# Substitutions in a nanobody modelled against a Tatumella phage protein

Target, a Tatumella phage protein or possibly one domain of it: MRRNKQEKLTESVLGEAVISLLEVNAPLNGSTLANCIKHMITVEVNPERSHALCCALAEVKASLSSAREADSVKTSAIPAFKDIKKH

Starting binder, a 118-residue nanobody (VHH): QVQLVQSGGGLVQAGGSLRLSCAASVRSSSILEIGWYRQAPGKQRELVADIDSGGITNYADSGKGRFTISRDNAKNTVYLQMNRLKPEDTAVYYCHAIVYRGPFSNAWGQGTQVTVSS

Co-folded model of the target and the binder:
Amino acid sequence: MRRNKQEKLTESVLGEAVISLLEVNAPLNGSTLANCIKHMITVEVNPERSHALCCALAEVKASLSSAREADSVKTSAIPAFKDIKKH
Amino acid sequence: QVQLVQSGGGLVQAGGSLRLSCAASVRSSSILEIGWYRQAPGKQRELVADIDSGGITNYADSGKGRFTISRDNAKNTVYLQMNRLKPEDTAVYYCHAIVYRGPFSNAWGQGTQVTVSS
């Protein structure tokens, strides 16, 4: 599967967040993952990584909203970052 | 480019209340997340509360039940209402926002001192 550099970096920082939670035996779910990524954003100094972390956060939150909204309403209120999980 | 201007804060007696405000230079529709962090001397900056574009709030345990975050989308402003303040709430409070206007960006406010005396 071909993926651009931004998508690869976004997946990489998402993996870092997952590994961080696993290393401290924290629960692994959408909420804990989002909180972990928010913390990573607050300390990141590299602009490309900071952007990738923001993308990762948007994906996690879109995934949580899609799971809940699949029973009731569309997710069109989410910002236009390609509605990350609508594929 | 995104500016966050904070107001509120100051000195208050234990048990008192304060309301912090953070006005953003961008429309609320561009704000993915906005909230408050705090940093006491010698400690790491920690989350206090945030609110996302859908209105979902998240609170740290230290202020849960005492602090309320809210947005006024017409004014592009977020508020933190802090009640029943304790000396351990003494810190510099920072507004932080994650914004999407094509690329993502994030920004910090200038910080405001909150001091709770016993």

The site lies on the target's helices and combines charged residues, K38 and K61, with a less polar patch around I41, C54, C55 and A58, next to H51. The nanobody meets it with all three CDR loops and with framework residues Y37 and W108. Numbering runs sequentially along each chain and follows no antibody scheme.

All structures and binding outcomes here are computed, and none comes from a laboratory measurement. Each variant carries one binder substitution and is compared with the template, the best design up to that point.

## 1. P103G

Glycine replaces P103, a CDR3 residue that only grazes target H51. The substitution is predicted to be harmless but brings no gain, so the template is unchanged. G103 has no persistent contact with the target, which suggests that neither proline's rigidity nor its faint contact contributes much.

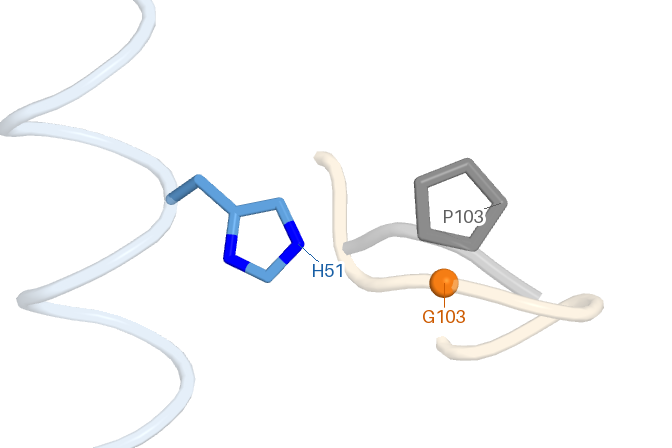
P103G near target H51, with the old side chain in gray, the new one in orange and target residues in blue. Only one of the repeated predictions is pictured each time, with dashes for its possible hydrogen bonds; the text counts only contacts that most of the models share.

## 2. D50W

Binder D50, in CDR2, forms a salt bridge with target K38 and is changed to tryptophan. Predicted affinity decreases sharply, and the variant is discarded. The complex cannot be modelled reliably, so the new contacts are unknown. Losing the negative charge and adding a bulky ring could both be responsible.

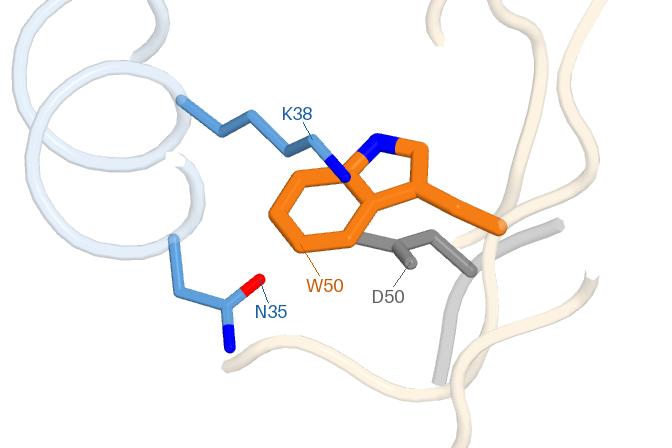
D50W with target N35 and K38.

## 3. L32M

In CDR1, methionine takes the place of L32, which lightly brushes target A58. The variant is superior by the score and becomes the template. M32 lies against both L57 and A58 of the target. Its flexible, unbranched side chain probably reaches nonpolar surface that leucine leaves uncovered.

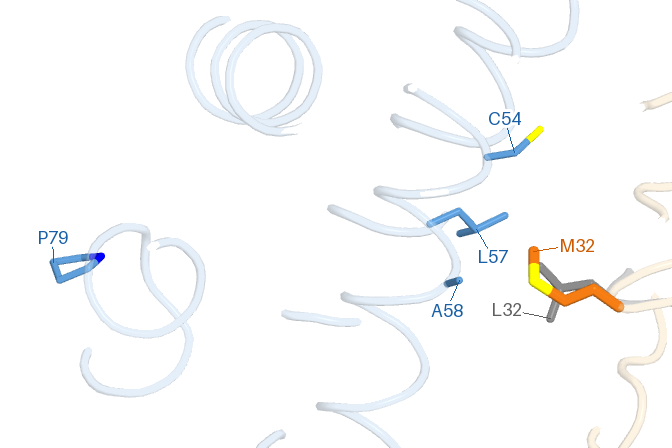
L32M with target C54, L57, A58 and P79.

## 4. N58A

Binder N58, in CDR2, hydrogen-bonds to target N35 and is shortened to alanine. The predicted effect is negative, and asparagine stays. The alanine makes only marginal contact with target K38. A methyl group is probably too small to engage target N35 in any way.

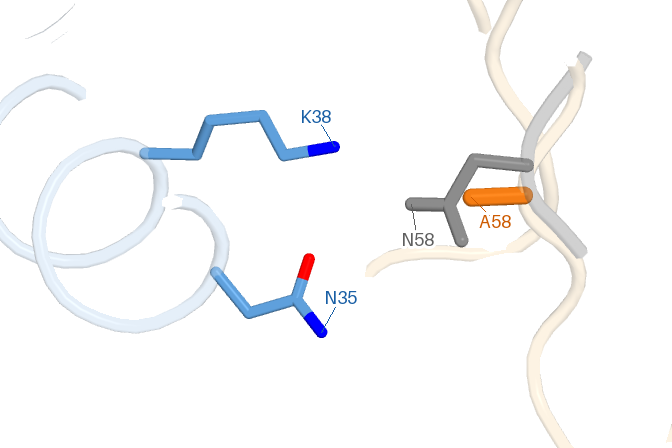
N58A with target N35 and K38.

## 5. S28L

Leucine replaces S28, a CDR1 residue with no lasting contact with the target. Predicted affinity is essentially unchanged, and the template stands. L28 likewise finds no partner, so the added hydrophobic surface presumably has nothing to be buried against.

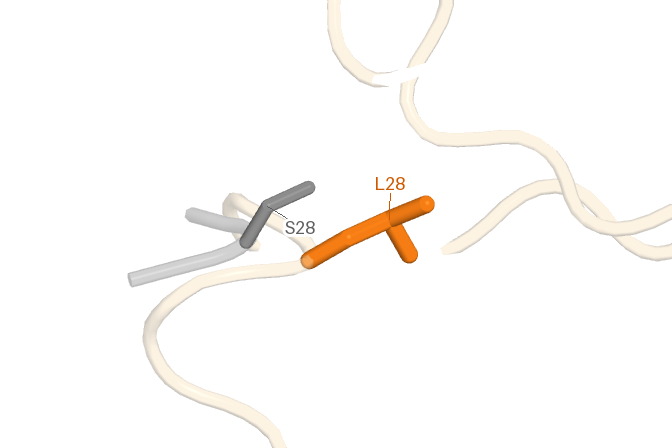
S28L, with no target residue near enough to be drawn.

## 6. F104L

F104, in CDR3, rests against target H51, C54 and C55 and makes a backbone hydrogen bond to H51. Changing it to leucine is predicted to be very harmful, and the variant is dropped. L104 keeps the hydrogen bond and the cysteine contacts but no longer packs against H51. Hydrophobicity alone appears insufficient without the broad face of the ring.

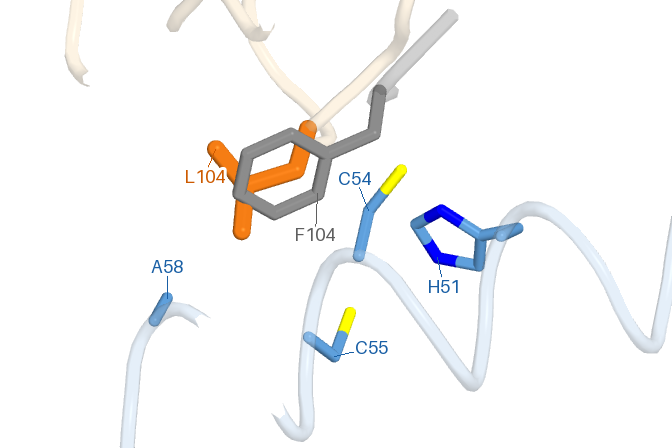
F104L with target H51, C54, C55 and A58.

## 7. D50W

Tryptophan again replaces binder D50, the salt-bridge partner of target K38, now in the template carrying M32. The variant is far inferior by the score and is not kept. Once more no dependable binding geometry emerges, so the added CDR1 packing does not seem to compensate.

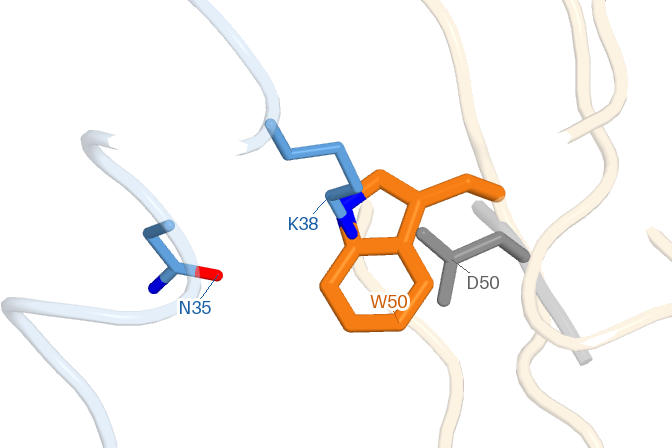
D50W in the M32 background, with target N35 and K38.

## 8. P103R

Arginine replaces CDR3 residue P103, which makes only glancing contact with target H51. This substitution is predicted to be helpful, and the template now carries both M32 and R103. The arginine lies against H51, with no salt bridge evident. Since glycine made no difference, the gain probably comes from the long side chain's contact rather than from removing proline.

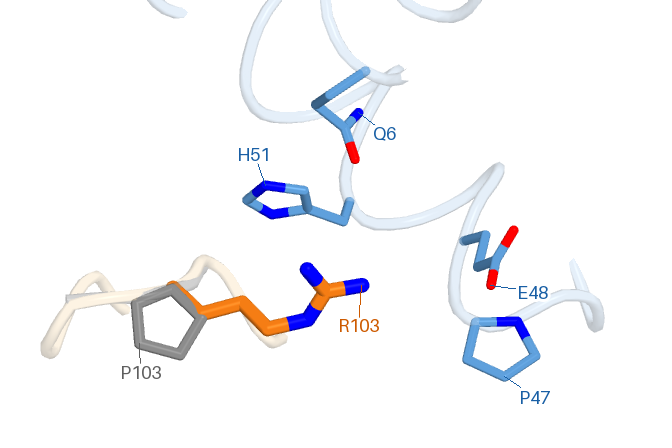
P103R with target Q6, P47, E48 and H51.

## 9. M32L

Binder M32, which contacts target L57 and A58, is reverted to leucine while R103 remains. Predicted affinity decreases, so methionine is retained. L32 still meets A58 but loses L57, supporting the inference that methionine's advantage lies in reaching that residue.

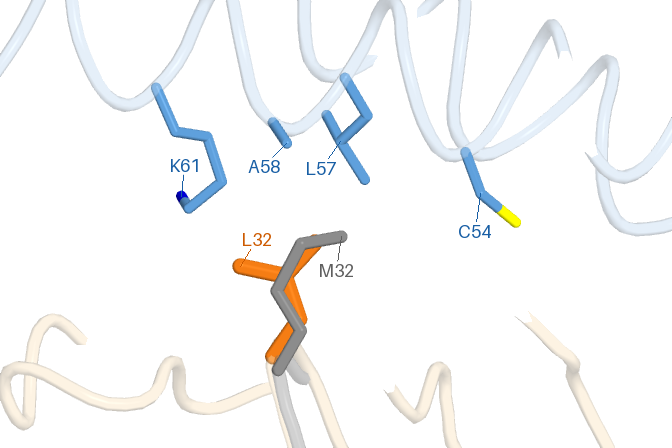
M32L with target C54, L57, A58 and K61.

## 10. D52V

D52, in CDR2, lies along target K61 and forms a salt bridge with it. Substituting valine has a strongly negative predicted effect, and the template is unchanged. No trustworthy arrangement of the complex is found. The lost charge pair is a likely cause, although valine's branched shape may also disturb the loop.

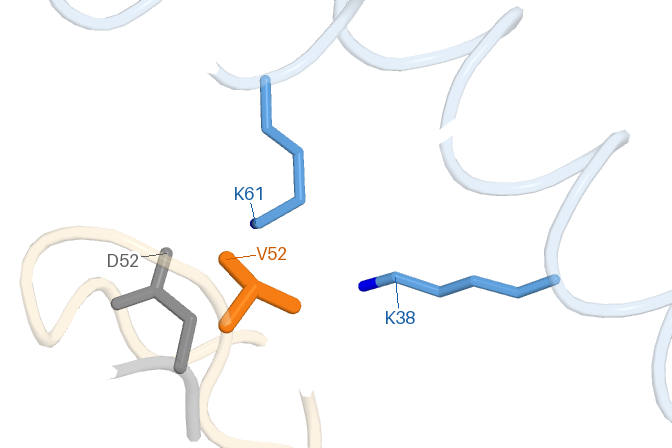
D52V with target K38 and K61, the variant superimposed on the earlier design's pose.

## 11. D50E

Glutamate replaces binder D50, presenting the same charge to its salt-bridge partner, target K38, on a longer side chain. The variant is inferior by the score and is set aside. E50 keeps the salt bridge and also packs against K38, so the contacts do not explain the decline. The extra methylene may make the geometry less comfortable.

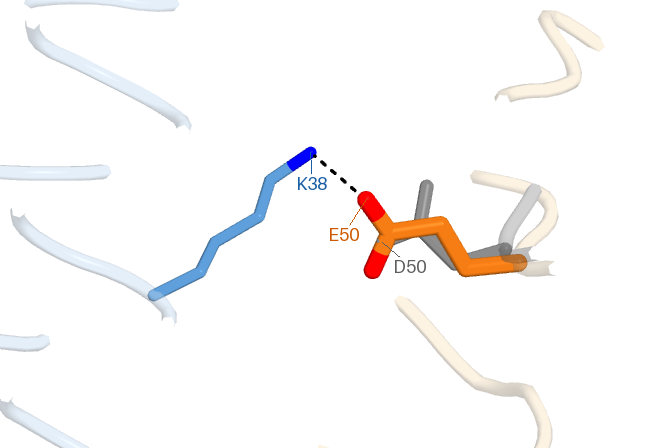
D50E with target K38.

## 12. D50R

Arginine reverses the charge of binder D50, which pairs with target K38. The substitution is predicted to be severely harmful and is not adopted. The model yields no credible placement of the binder. Repulsion between arginine and lysine is a plausible cause, on top of the lost salt bridge.

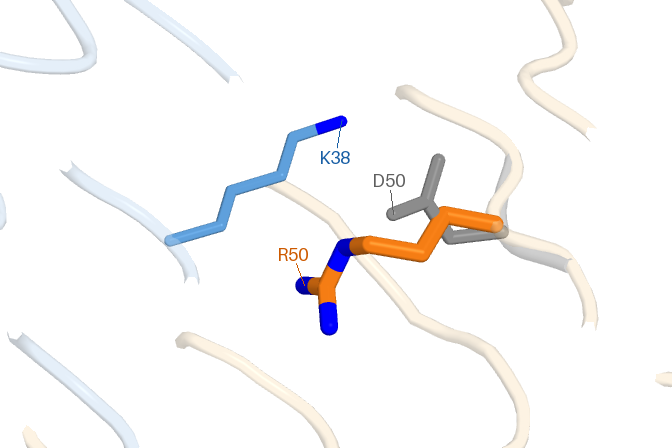
D50R with target K38, the variant superimposed on the earlier design's pose.

## 13. D50T

Threonine, small and polar but neutral, replaces binder D50 at its salt bridge with target K38. Predicted affinity decreases greatly, and aspartate stays. T50 hydrogen-bonds to K38, but this is apparently a poor substitute for a charge pair. Of the replacements tried here, the one that keeps the negative charge does the least damage.

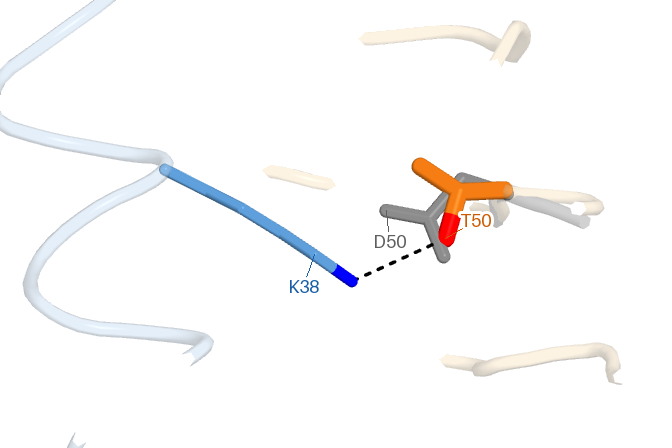
D50T with target K38.

## 14. E33L

E33, in CDR1, forms salt bridges with both K38 and K61 of the target and is changed to leucine. The variant is much inferior by the score and is rejected. L33 retains only a packing contact with K38. A hydrocarbon side chain cannot balance either lysine's charge, which probably accounts for the large loss.

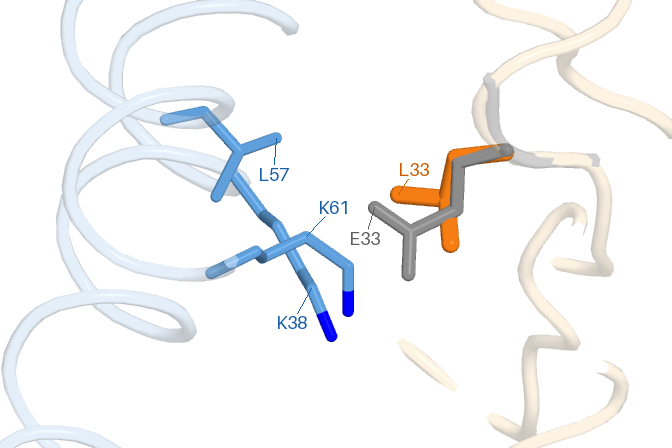
E33L with target K38, L57 and K61.

## 15. N58Y

Tyrosine replaces binder N58, the CDR2 residue hydrogen-bonded to target N35. The predicted effect is neutral, and the template keeps asparagine. Y58 rests against N35 without the hydrogen bond. Taken with the alanine variant, this suggests that contact with N35 matters and that either packing or hydrogen bonding can supply it.

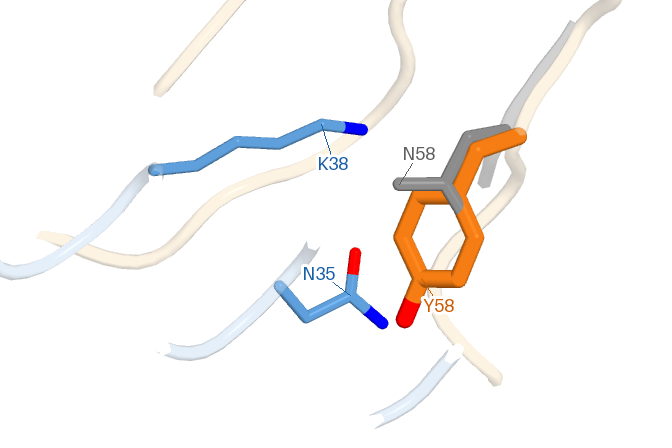
N58Y with target N35 and K38.

## 16. F104Y

Tyrosine adds a hydroxyl to binder F104, whose ring meets target H51, C54 and C55 and whose backbone bonds to H51. The substitution is predicted to be harmless, though it offers no advantage and is not carried forward. Y104 preserves all these interactions, probably because it has the same six-membered ring.

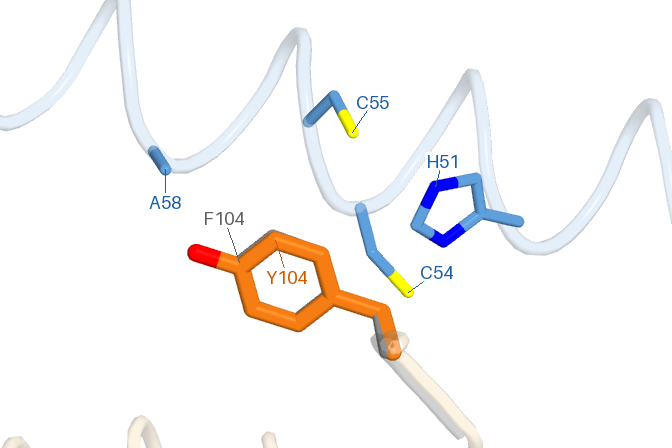
F104Y with target H51, C54, C55 and A58.

## 17. F104E

Glutamate puts a negative charge in place of binder F104, the ring lying against target H51, C54 and C55. Predicted affinity decreases steeply, and the template stands. E104 keeps no stable contact with the target, not even the backbone hydrogen bond to H51. A carboxylate is probably ill suited to this largely nonpolar patch.

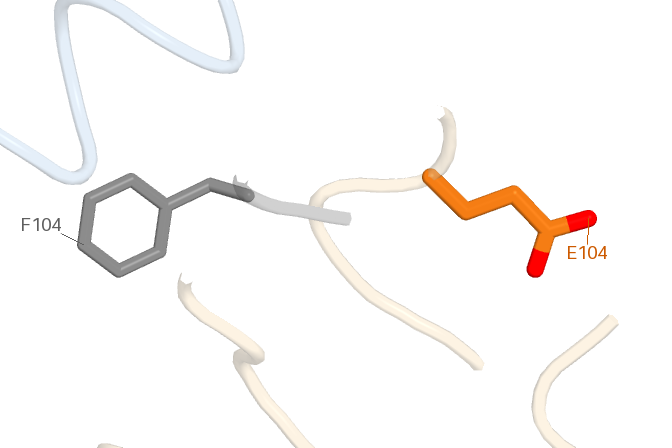
F104E, with the old binder superimposed on the new pose and no target residue near enough to be drawn.

## 18. F104V

Valine, short and branched, replaces binder F104 at its contact with target H51, C54 and C55. The predicted effect is strongly negative, so phenylalanine remains. V104 touches target S50 and C54 but loses H51, including the hydrogen bond, and C55.

Other contacts shift too. Binder M32 trades target L57 and A58 for C54, and binder Y37 loses target T42. Binder E33 gains packing against target L57, as does binder D50 against target K38. The small side chain seems unable to hold the nanobody in its former position.

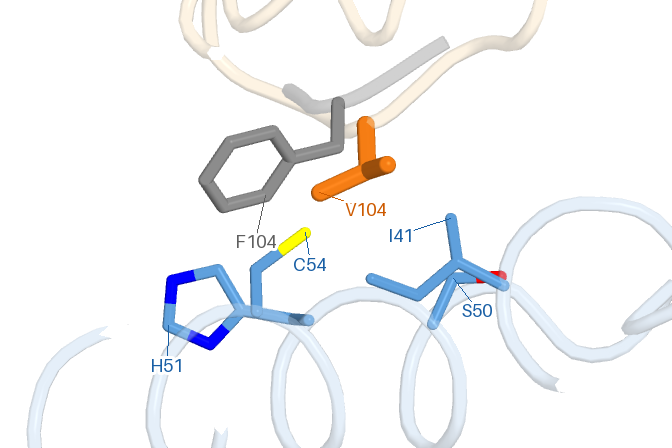
F104V with target I41, S50, H51 and C54, the old binder superimposed on the new pose.

## 19. F104H

Histidine offers a smaller, more polar aromatic ring in place of binder F104, which contacts target H51, C54 and C55. The variant is far inferior by the score and is discarded. Like leucine, H104 keeps the backbone hydrogen bond and the cysteine contacts but loses the packing against target H51. Aromatic character alone therefore seems insufficient.

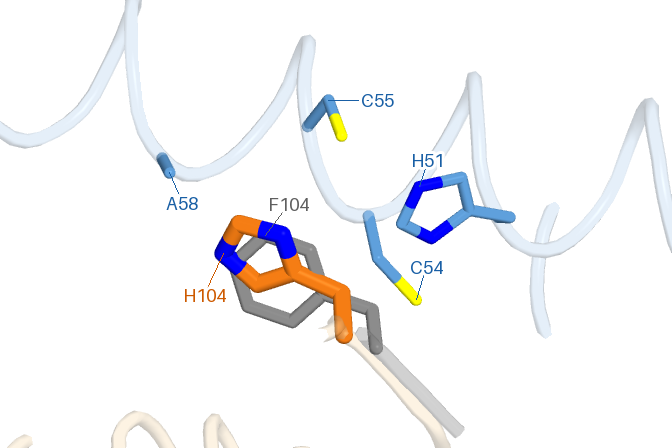
F104H with target H51, C54, C55 and A58.

## The final design

The best design is variant 8, which carries L32M and P103R. It is far superior to the starting nanobody by the score, although its interface is predicted with only moderate confidence.

Final sequence: QVQLVQSGGGLVQAGGSLRLSCAASVRSSSIMEIGWYRQAPGKQRELVADIDSGGITNYADSGKGRFTISRDNAKNTVYLQMNRLKPEDTAVYYCHAIVYRGRFSNAWGQGTQVTVSS

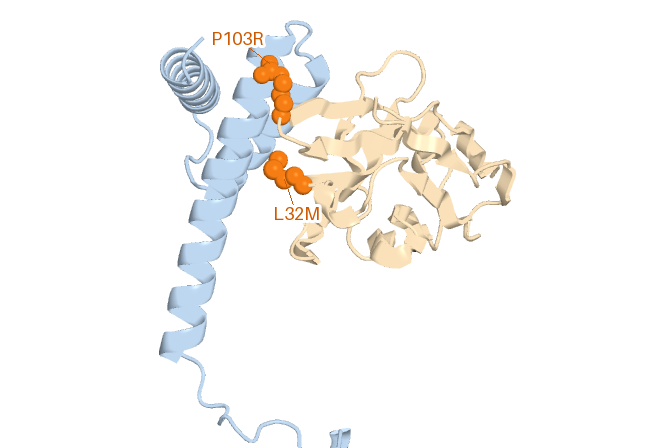
The final complex, with the target in pale blue, the binder in pale orange and the side chains that differ from the start as orange spheres.

## What the predictions favor

Against this target, the predictions favor acidic binder residues facing K38 and K61: glutamate at 33, aspartate at 52 and aspartate, in preference to glutamate, at 50. They also favor phenylalanine or tyrosine at binder position 104, the only residues tried that pack against target H51, C54 and C55 together.

Around this core, longer reach appears useful. Binder M32 extends to target L57, and binder R103 adds contact with target H51. Binder position 58 accepts asparagine or tyrosine, both of which engage target N35, while leucine at position 28 adds nothing away from the interface. Binder Y37 and W108 meet target T42, I98 meets target C54, and N106 meets target I41 and S50, but these positions are not varied and their preferences are unknown.

The predictions argue against removing the negative charge at binder positions 33, 50 or 52, against reversing it at 50, against trimming 58 to alanine, and against an aliphatic, acidic or smaller aromatic side chain at 104.